Student: What is the starting design, and how does it sit on its target?

Tutor: It is a nanobody against a VOC family protein from a Deltaproteobacteria bacterium.

Target: MGKVTVTRLYHIGIPVNDLERAEKFYVDVLGMKVKGRGAGERESNRPFFELLGYWPENLRLETAKGDVEVVLFERPKPIERDWKKDSFCHTAFSTSKEDFDLALEKMKEWGVRLHLGPIGYRGGRSLYFFDSEGNYLQLGDRG

Starting nanobody: QVQLQESGGGLVQPGGSLRLSCAASGTTVSKNIMGWYRQAPGKERELVASILRRGSTLYAESVEGRFTISRDNVKNTLYLQMNSLKPEDTAMYYCRDYYTDSWGQGTQVTVSS

Predicted structure:
Amino acid sequence: MGKVTVTRLYHIGIPVNDLERAEKFYVDVLGMKVKGRGAGERESNRPFFELLGYWPENLRLETAKGDVEVVLFERPKPIERDWKKDSFCHTAFSTSKEDFDLALEKMKEWGVRLHLGPIGYRGGRSLYFFDSEGNYLQLGDRG
Amino acid sequence: QVQLQESGGGLVQPGGSLRLSCAASGTTVSKNIMGWYRQAPGKERELVASILRRGSTLYAESVEGRFTISRDNVKNTLYLQMNSLKPEDTAMYYCRDYYTDSWGQGTQVTVSS
Repeated sequence: MGKVTVTRLYHIGIPVNDLERAEKFYVDVLGMKVKGRGAGERESNRPFFELLGYWPENLRLETAKGDVEVVLFERPKPIERDWKKDSFCHTAFSTSKEDFDLALEKMKEWGVRLHLGPIGYRGGRSLYFFDSEGNYLQLGDRG
Repeated sequence: QVQLQESGGGLVQPGGSLRLSCAASGTTVSKNIMGWYRQAPGKERELVASILRRGSTLYAESVEGRFTISRDNVKNTLYLQMNSLKPEDTAMYYCRDYYTDSWGQGTQVTVSS
């Protein structure tokens, strides 16, 4: 029996409590582009819909490079996320050094909740912060 | 306190129609994910239809094309229009509010010749 090889990452799912609020954060603060919106209407989702009772409304985003899709999935009921119970699990994004500085300015304007940084590491900087939904994120400019 | 009250069930012949209503208090039907479920004797409760926060509708395969979920924001009421009814649609029908995890007490639909 041969071994299984995972070939690529399709997307990363990020849960959100308010899809419109999260869209503004990921587009306006992090500069992501909207690829599309969904509500589970595809026929391939019907088994999940019939089993689960719904499919989350969602927003598909992509980075400027277009190499990874980020999908925001809206919860039916808001949940306050406790990042400490998630063992500091976070999603990390990369940006240029110039855009790192711009992101810091936008985060200040938006009142983004910062956790740690900017701190220096391996020829770049890292910033740990929370999105509008309480998800724990990292931004780095190392490349 | 959230309350959901279904009405509009009854006895109908095959091919007939019924409109179910779910009147809500303590919650806002127009802003929540809402659903209709049904349970026939000896079977598990199954999803019939859902309406999402922004108005998209989803249907179980067995009812698609025959049933329509809708809501009235002024009356704070969820509806299920059931057309071309079949004996296998016989069940107790329940309204669900996903935001509050609330259920109604149900209304009986019986399709019999």

The structures and binding effects are all computed estimates, which only experiments could confirm. Numbering runs sequentially along each chain, with no antibody scheme.

The nanobody's CDR2 lies against the target's acidic E20, E57 and E74 and reaches the helix carrying R46 and F49. Framework residues also meet that helix, while CDR1 and CDR3 touch the target's loops around Y54 and P76 to P78.

Student: What does R54P/L58V/Y59D do?

Tutor: All are in CDR2. R54 forms salt bridges with the target's E20, E57 and E74, L58 rests against its E41 and F49, and Y59's backbone hydrogen-bonds to its R46. Predicted binding is greatly reduced, with no reliable placement of the nanobody. Proline removes both a positive charge and a backbone NH, a plausible cause, though the other mutations may contribute.

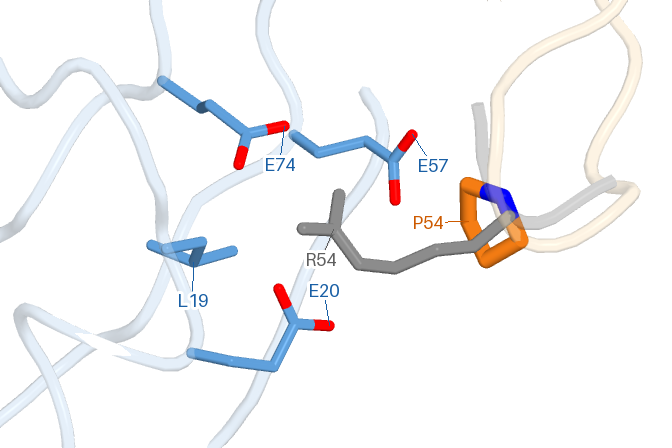
R54P overlaid on the baseline pose near target L19, E20, E57 and E74, with the old side chain gray, the new one orange and target residues blue. Here and below, any dashes link polar atoms that lie close in one sampled model; a bond that most other predictions lack is treated as absent in the text.

Student: And Y59L alone?

Tutor: This replaces the tyrosine whose backbone bonds to the target's R46. Predicted binding is essentially unchanged, so the baseline, our best design so far, stays. Leucine keeps that bond, suggesting the ring matters little.

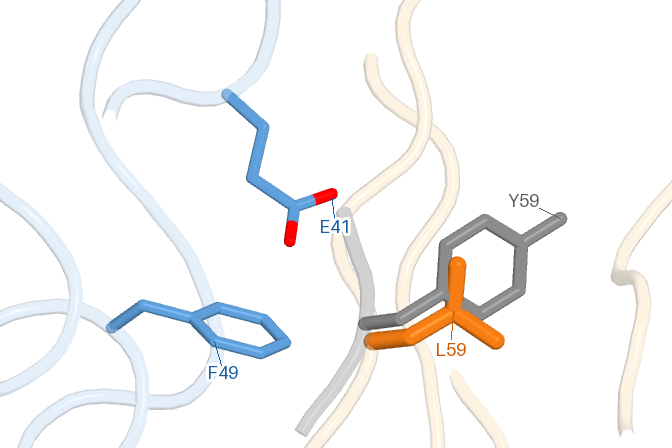
Y59L with target E41 and F49.

Student: What about I33T/L52I/L58D?

Tutor: I33, in CDR1, touches the target's Y54 and P76. L52, in CDR2, touches its A39 and E57, and L58 its E41 and F49. This is a much poorer predicted binder, without a dependable pose. Aspartate beside the target's acidic E41 and nonpolar F49 looks unfavorable, but the effects can't be separated.

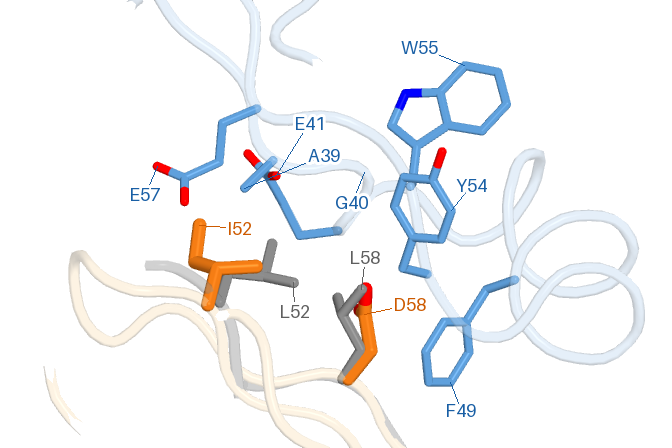
L58D and L52I overlaid on the baseline pose, with target A39, E41, F49 and E57.

Student: How does I33T/L52F/L58F fare?

Tutor: The same nonpolar contacts change, now with rings replacing both leucines. It is expected to be a far weaker binder, and its position is uncertain. The rings may crowd the interface, or threonine may cover the target's Y54 less well.

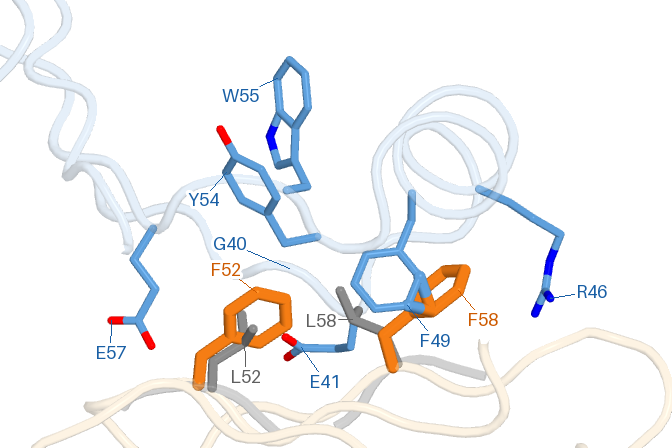
L58F and L52F with target E41, F49, W55 and E57.

Student: And I33V/L52N/L58D?

Tutor: This shortens the side chain against the target's Y54 and P76, and makes those at its A39 and F49 polar. The combination is predicted to weaken binding sharply, leaving no trustworthy pose. Lost nonpolar contact is a possible reason.

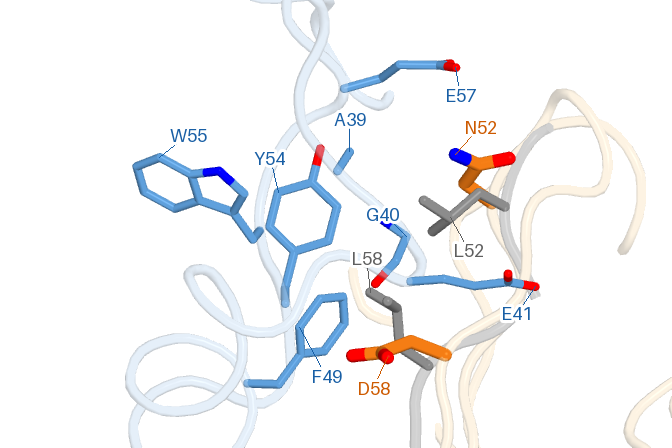
L58D and L52N with target A39, E41, F49 and E57.

Student: What happens with R53I?

Tutor: R53, in CDR2, forms a salt bridge with the target's E74 and a backbone hydrogen bond to its E57. Predicted binding drops steeply, and no clear binding mode emerges. Isoleucine cannot pair with glutamate, so this single mutation suggests the charge matters.

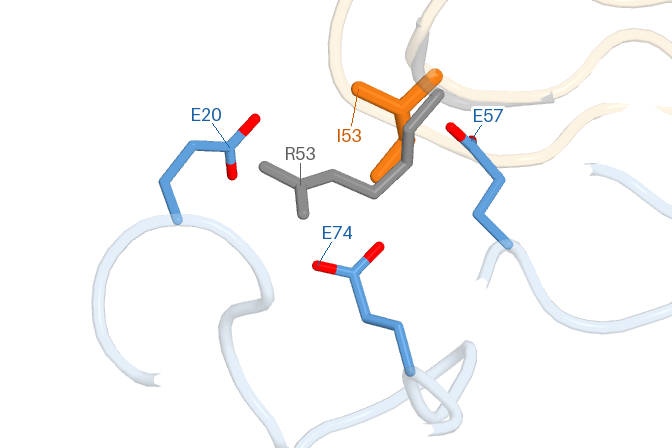
R53I overlaid on the baseline pose, with target E20, E57 and E74.

Student: What about L52R/L58Y/Y99D?

Tutor: Besides the leucines at the target's A39 and F49, this changes Y99 in CDR3, which lies against the target's K77 and P78. The design is a much poorer predicted binder and cannot be placed reliably. Each new charge has an opposite one nearby on the target, but that may not repay the lost packing.

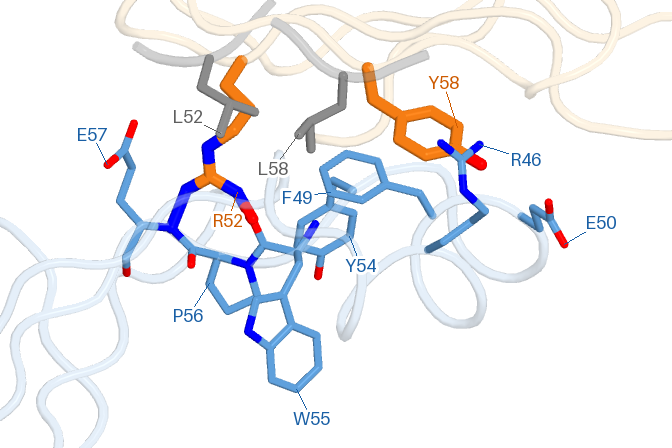
L58Y and L52R with target R46, F49, W55 and E57.

Student: And R53K/Y59V/Y98W?

Tutor: R53 pairs with the target's E74, and Y59's backbone bonds to its R46. Y98, in CDR3, touches the target's G53 and Y54 and hydrogen-bonds to the G53 backbone. Predicted binding is improved, and this becomes the baseline.

K53 keeps arginine's interactions, adding a hydrogen bond to the target's R75 backbone and contact with its P76. V59 keeps the backbone bond, while W98 keeps the packing but loses the hydrogen bond. The shorter lysine may fit better, although no mutation can take the credit alone.

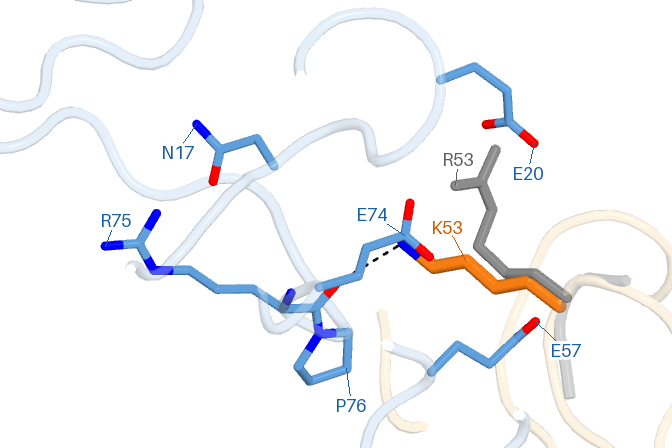
R53K with target E57, E74, R75 and P76.

Student: From that baseline, what does R54Y do?

Tutor: It replaces the arginine that touches the target's L19 and pairs with its E20, E57 and E74. The result is expected to be a much weaker binder, with no settled pose. A neutral ring presumably cannot satisfy that acidic cluster.

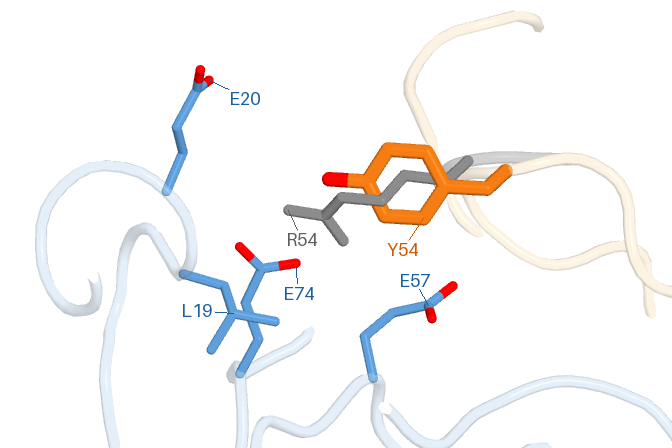
R54Y with target L19, E20, E57 and E74.

Student: What about L58M?

Tutor: In the baseline, L58 touches the target's E41, F49 and Y54. This mutation is predicted to strengthen binding and is carried forward. M58 lies against the target's R46, F49 and W55, perhaps because a flexible, unbranched chain settles better there.

Other contacts shift too. The binder's L52 leaves the target's A39 and gains Y54 and W55, and the binder's S50 regains F49. The binder's E61 loses its backbone bond to the target's E50, and its Y99 loses contact with K77.

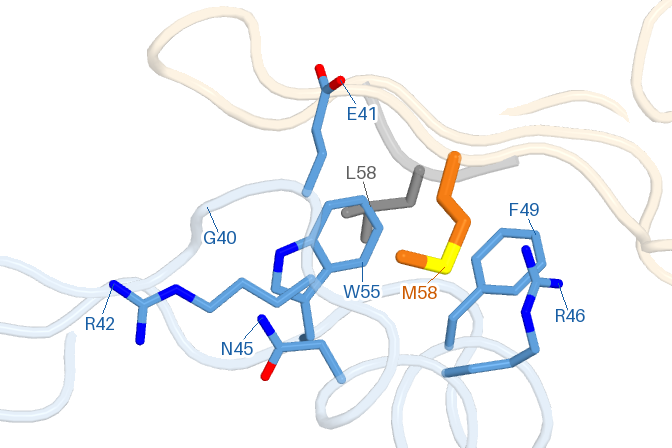
L58M with target E41, R46, F49 and W55.

Student: And M58D on top of that?

Tutor: It puts a short acid where methionine meets the target's R46, F49 and W55. Predicted binding is heavily reduced, and the pose becomes unreliable. Even with R46 nearby, a charge probably sits badly against those aromatic rings. This might also help explain the earlier designs containing L58D.

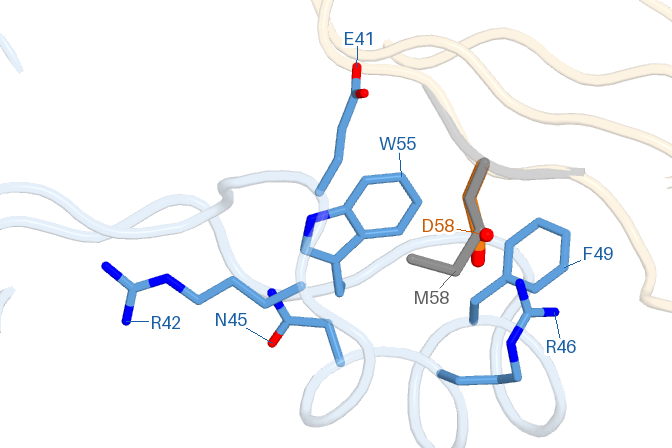
M58D overlaid on the baseline pose, with target E41, R46, F49 and W55.

Student: How does R54K/T57F/W98A fare?

Tutor: R54 engages the target's acidic cluster, T57 in CDR2 hydrogen-bonds to its E41 through side chain and backbone, and W98 covers its G53 and Y54. This is a far poorer predicted binder.

K54 keeps a salt bridge only with E20, F57 merely grazes E41 and W55, and A98 has no lasting contact. The binder's K53, S56 and D101 also lose polar interactions. Lysine may be unable to span the cluster as arginine does, but the losses are too widespread to blame one mutation.

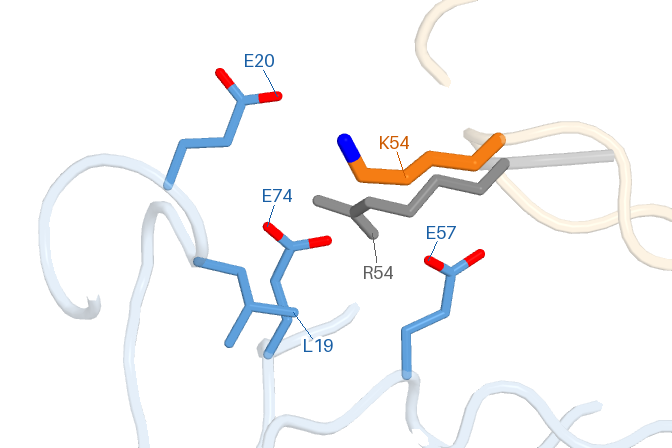
R54K with target L19, E20, E57 and E74.

Student: What does S50D do?

Tutor: S50, in CDR2, touches the target's F49 and hydrogen-bonds to its G53 backbone. The mutation is predicted to weaken binding severely, with no convincing pose. There is probably little room or solvation for a carboxylate there.

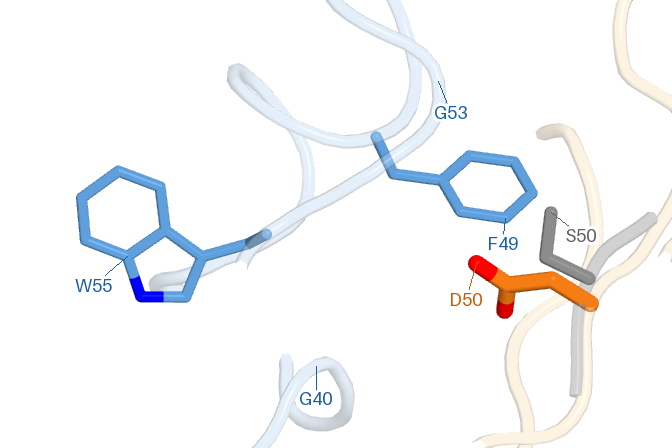
S50D with target G40, F49, G53 and W55.

Student: And T57I?

Tutor: It removes the hydroxyl that bonds to the target's E41. Predicted binding stays about the same, and the baseline is kept. I57 retains the backbone bond to E41, so the hydroxyl appears dispensable.

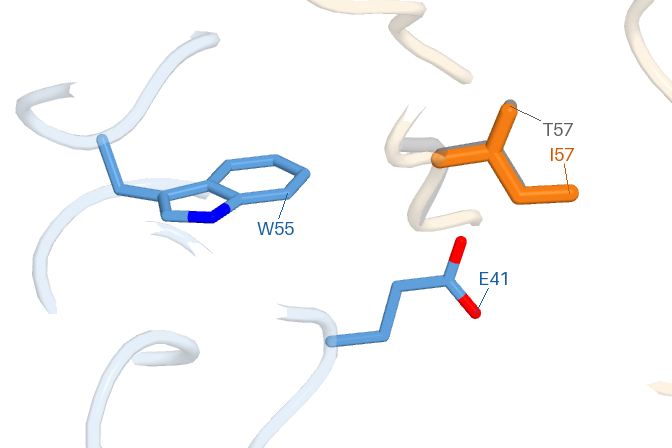
T57I with target E41 and W55.

Student: What about R54I/S56M/T57D?

Tutor: R54 pairs with the target's glutamates, S56 in CDR2 hydrogen-bonds to its A39 backbone, and T57 bonds to its E41. This is expected to be a far weaker binder, and its placement is unresolved. Removing a positive charge and adding a negative one likely suits this acidic surface poorly, and methionine lacks serine's hydroxyl.

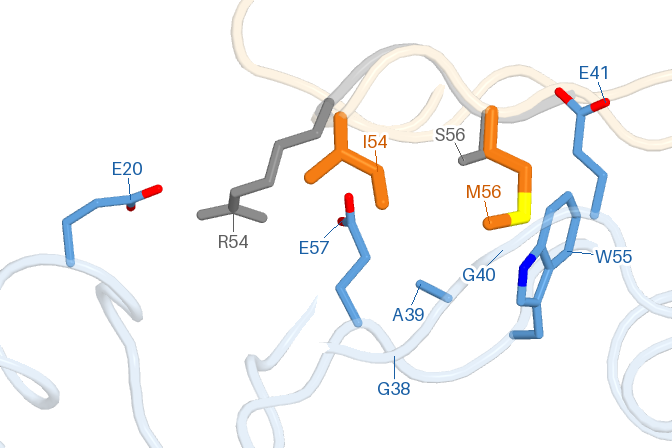
R54I and S56M overlaid on the baseline pose, with target E20, A39, E41 and E57.

Student: Which design is best overall?

Tutor: The one carrying R53K/L58M/Y59V/Y98W, a much better predicted binder than the start, with a confidently modelled interface.

Final nanobody: QVQLQESGGGLVQPGGSLRLSCAASGTTVSKNIMGWYRQAPGKERELVASILKRGSTMVAESVEGRFTISRDNVKNTLYLQMNSLKPEDTAMYYCRDWYTDSWGQGTQVTVSS

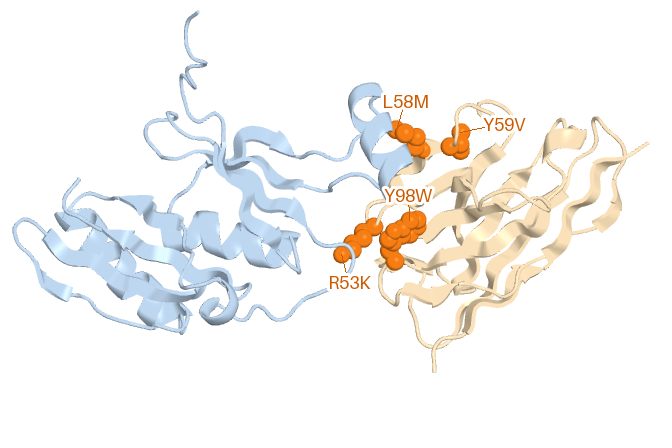
The final complex, with the target pale blue, the binder pale orange and side chains differing from the start as orange spheres.

Student: So what does this target want from a binder?

Tutor: The predictions favor positive charge in CDR2 facing the target's E20, E57 and E74, with arginine at binder position 54 and lysine or arginine at 53. They favor a flexible nonpolar side chain at 58, methionine over leucine, against the target's F49 and W55, and a small neutral serine at 50.

Binder positions 57 and 59 seem to work through their backbones and tolerate some substitution. The best design also keeps nonpolar side chains at 33 and 52 and aromatics at 98 and 99, though these only change in combinations. The predictions argue against neutralizing 53 or 54, and against putting aspartate at 50 or 58.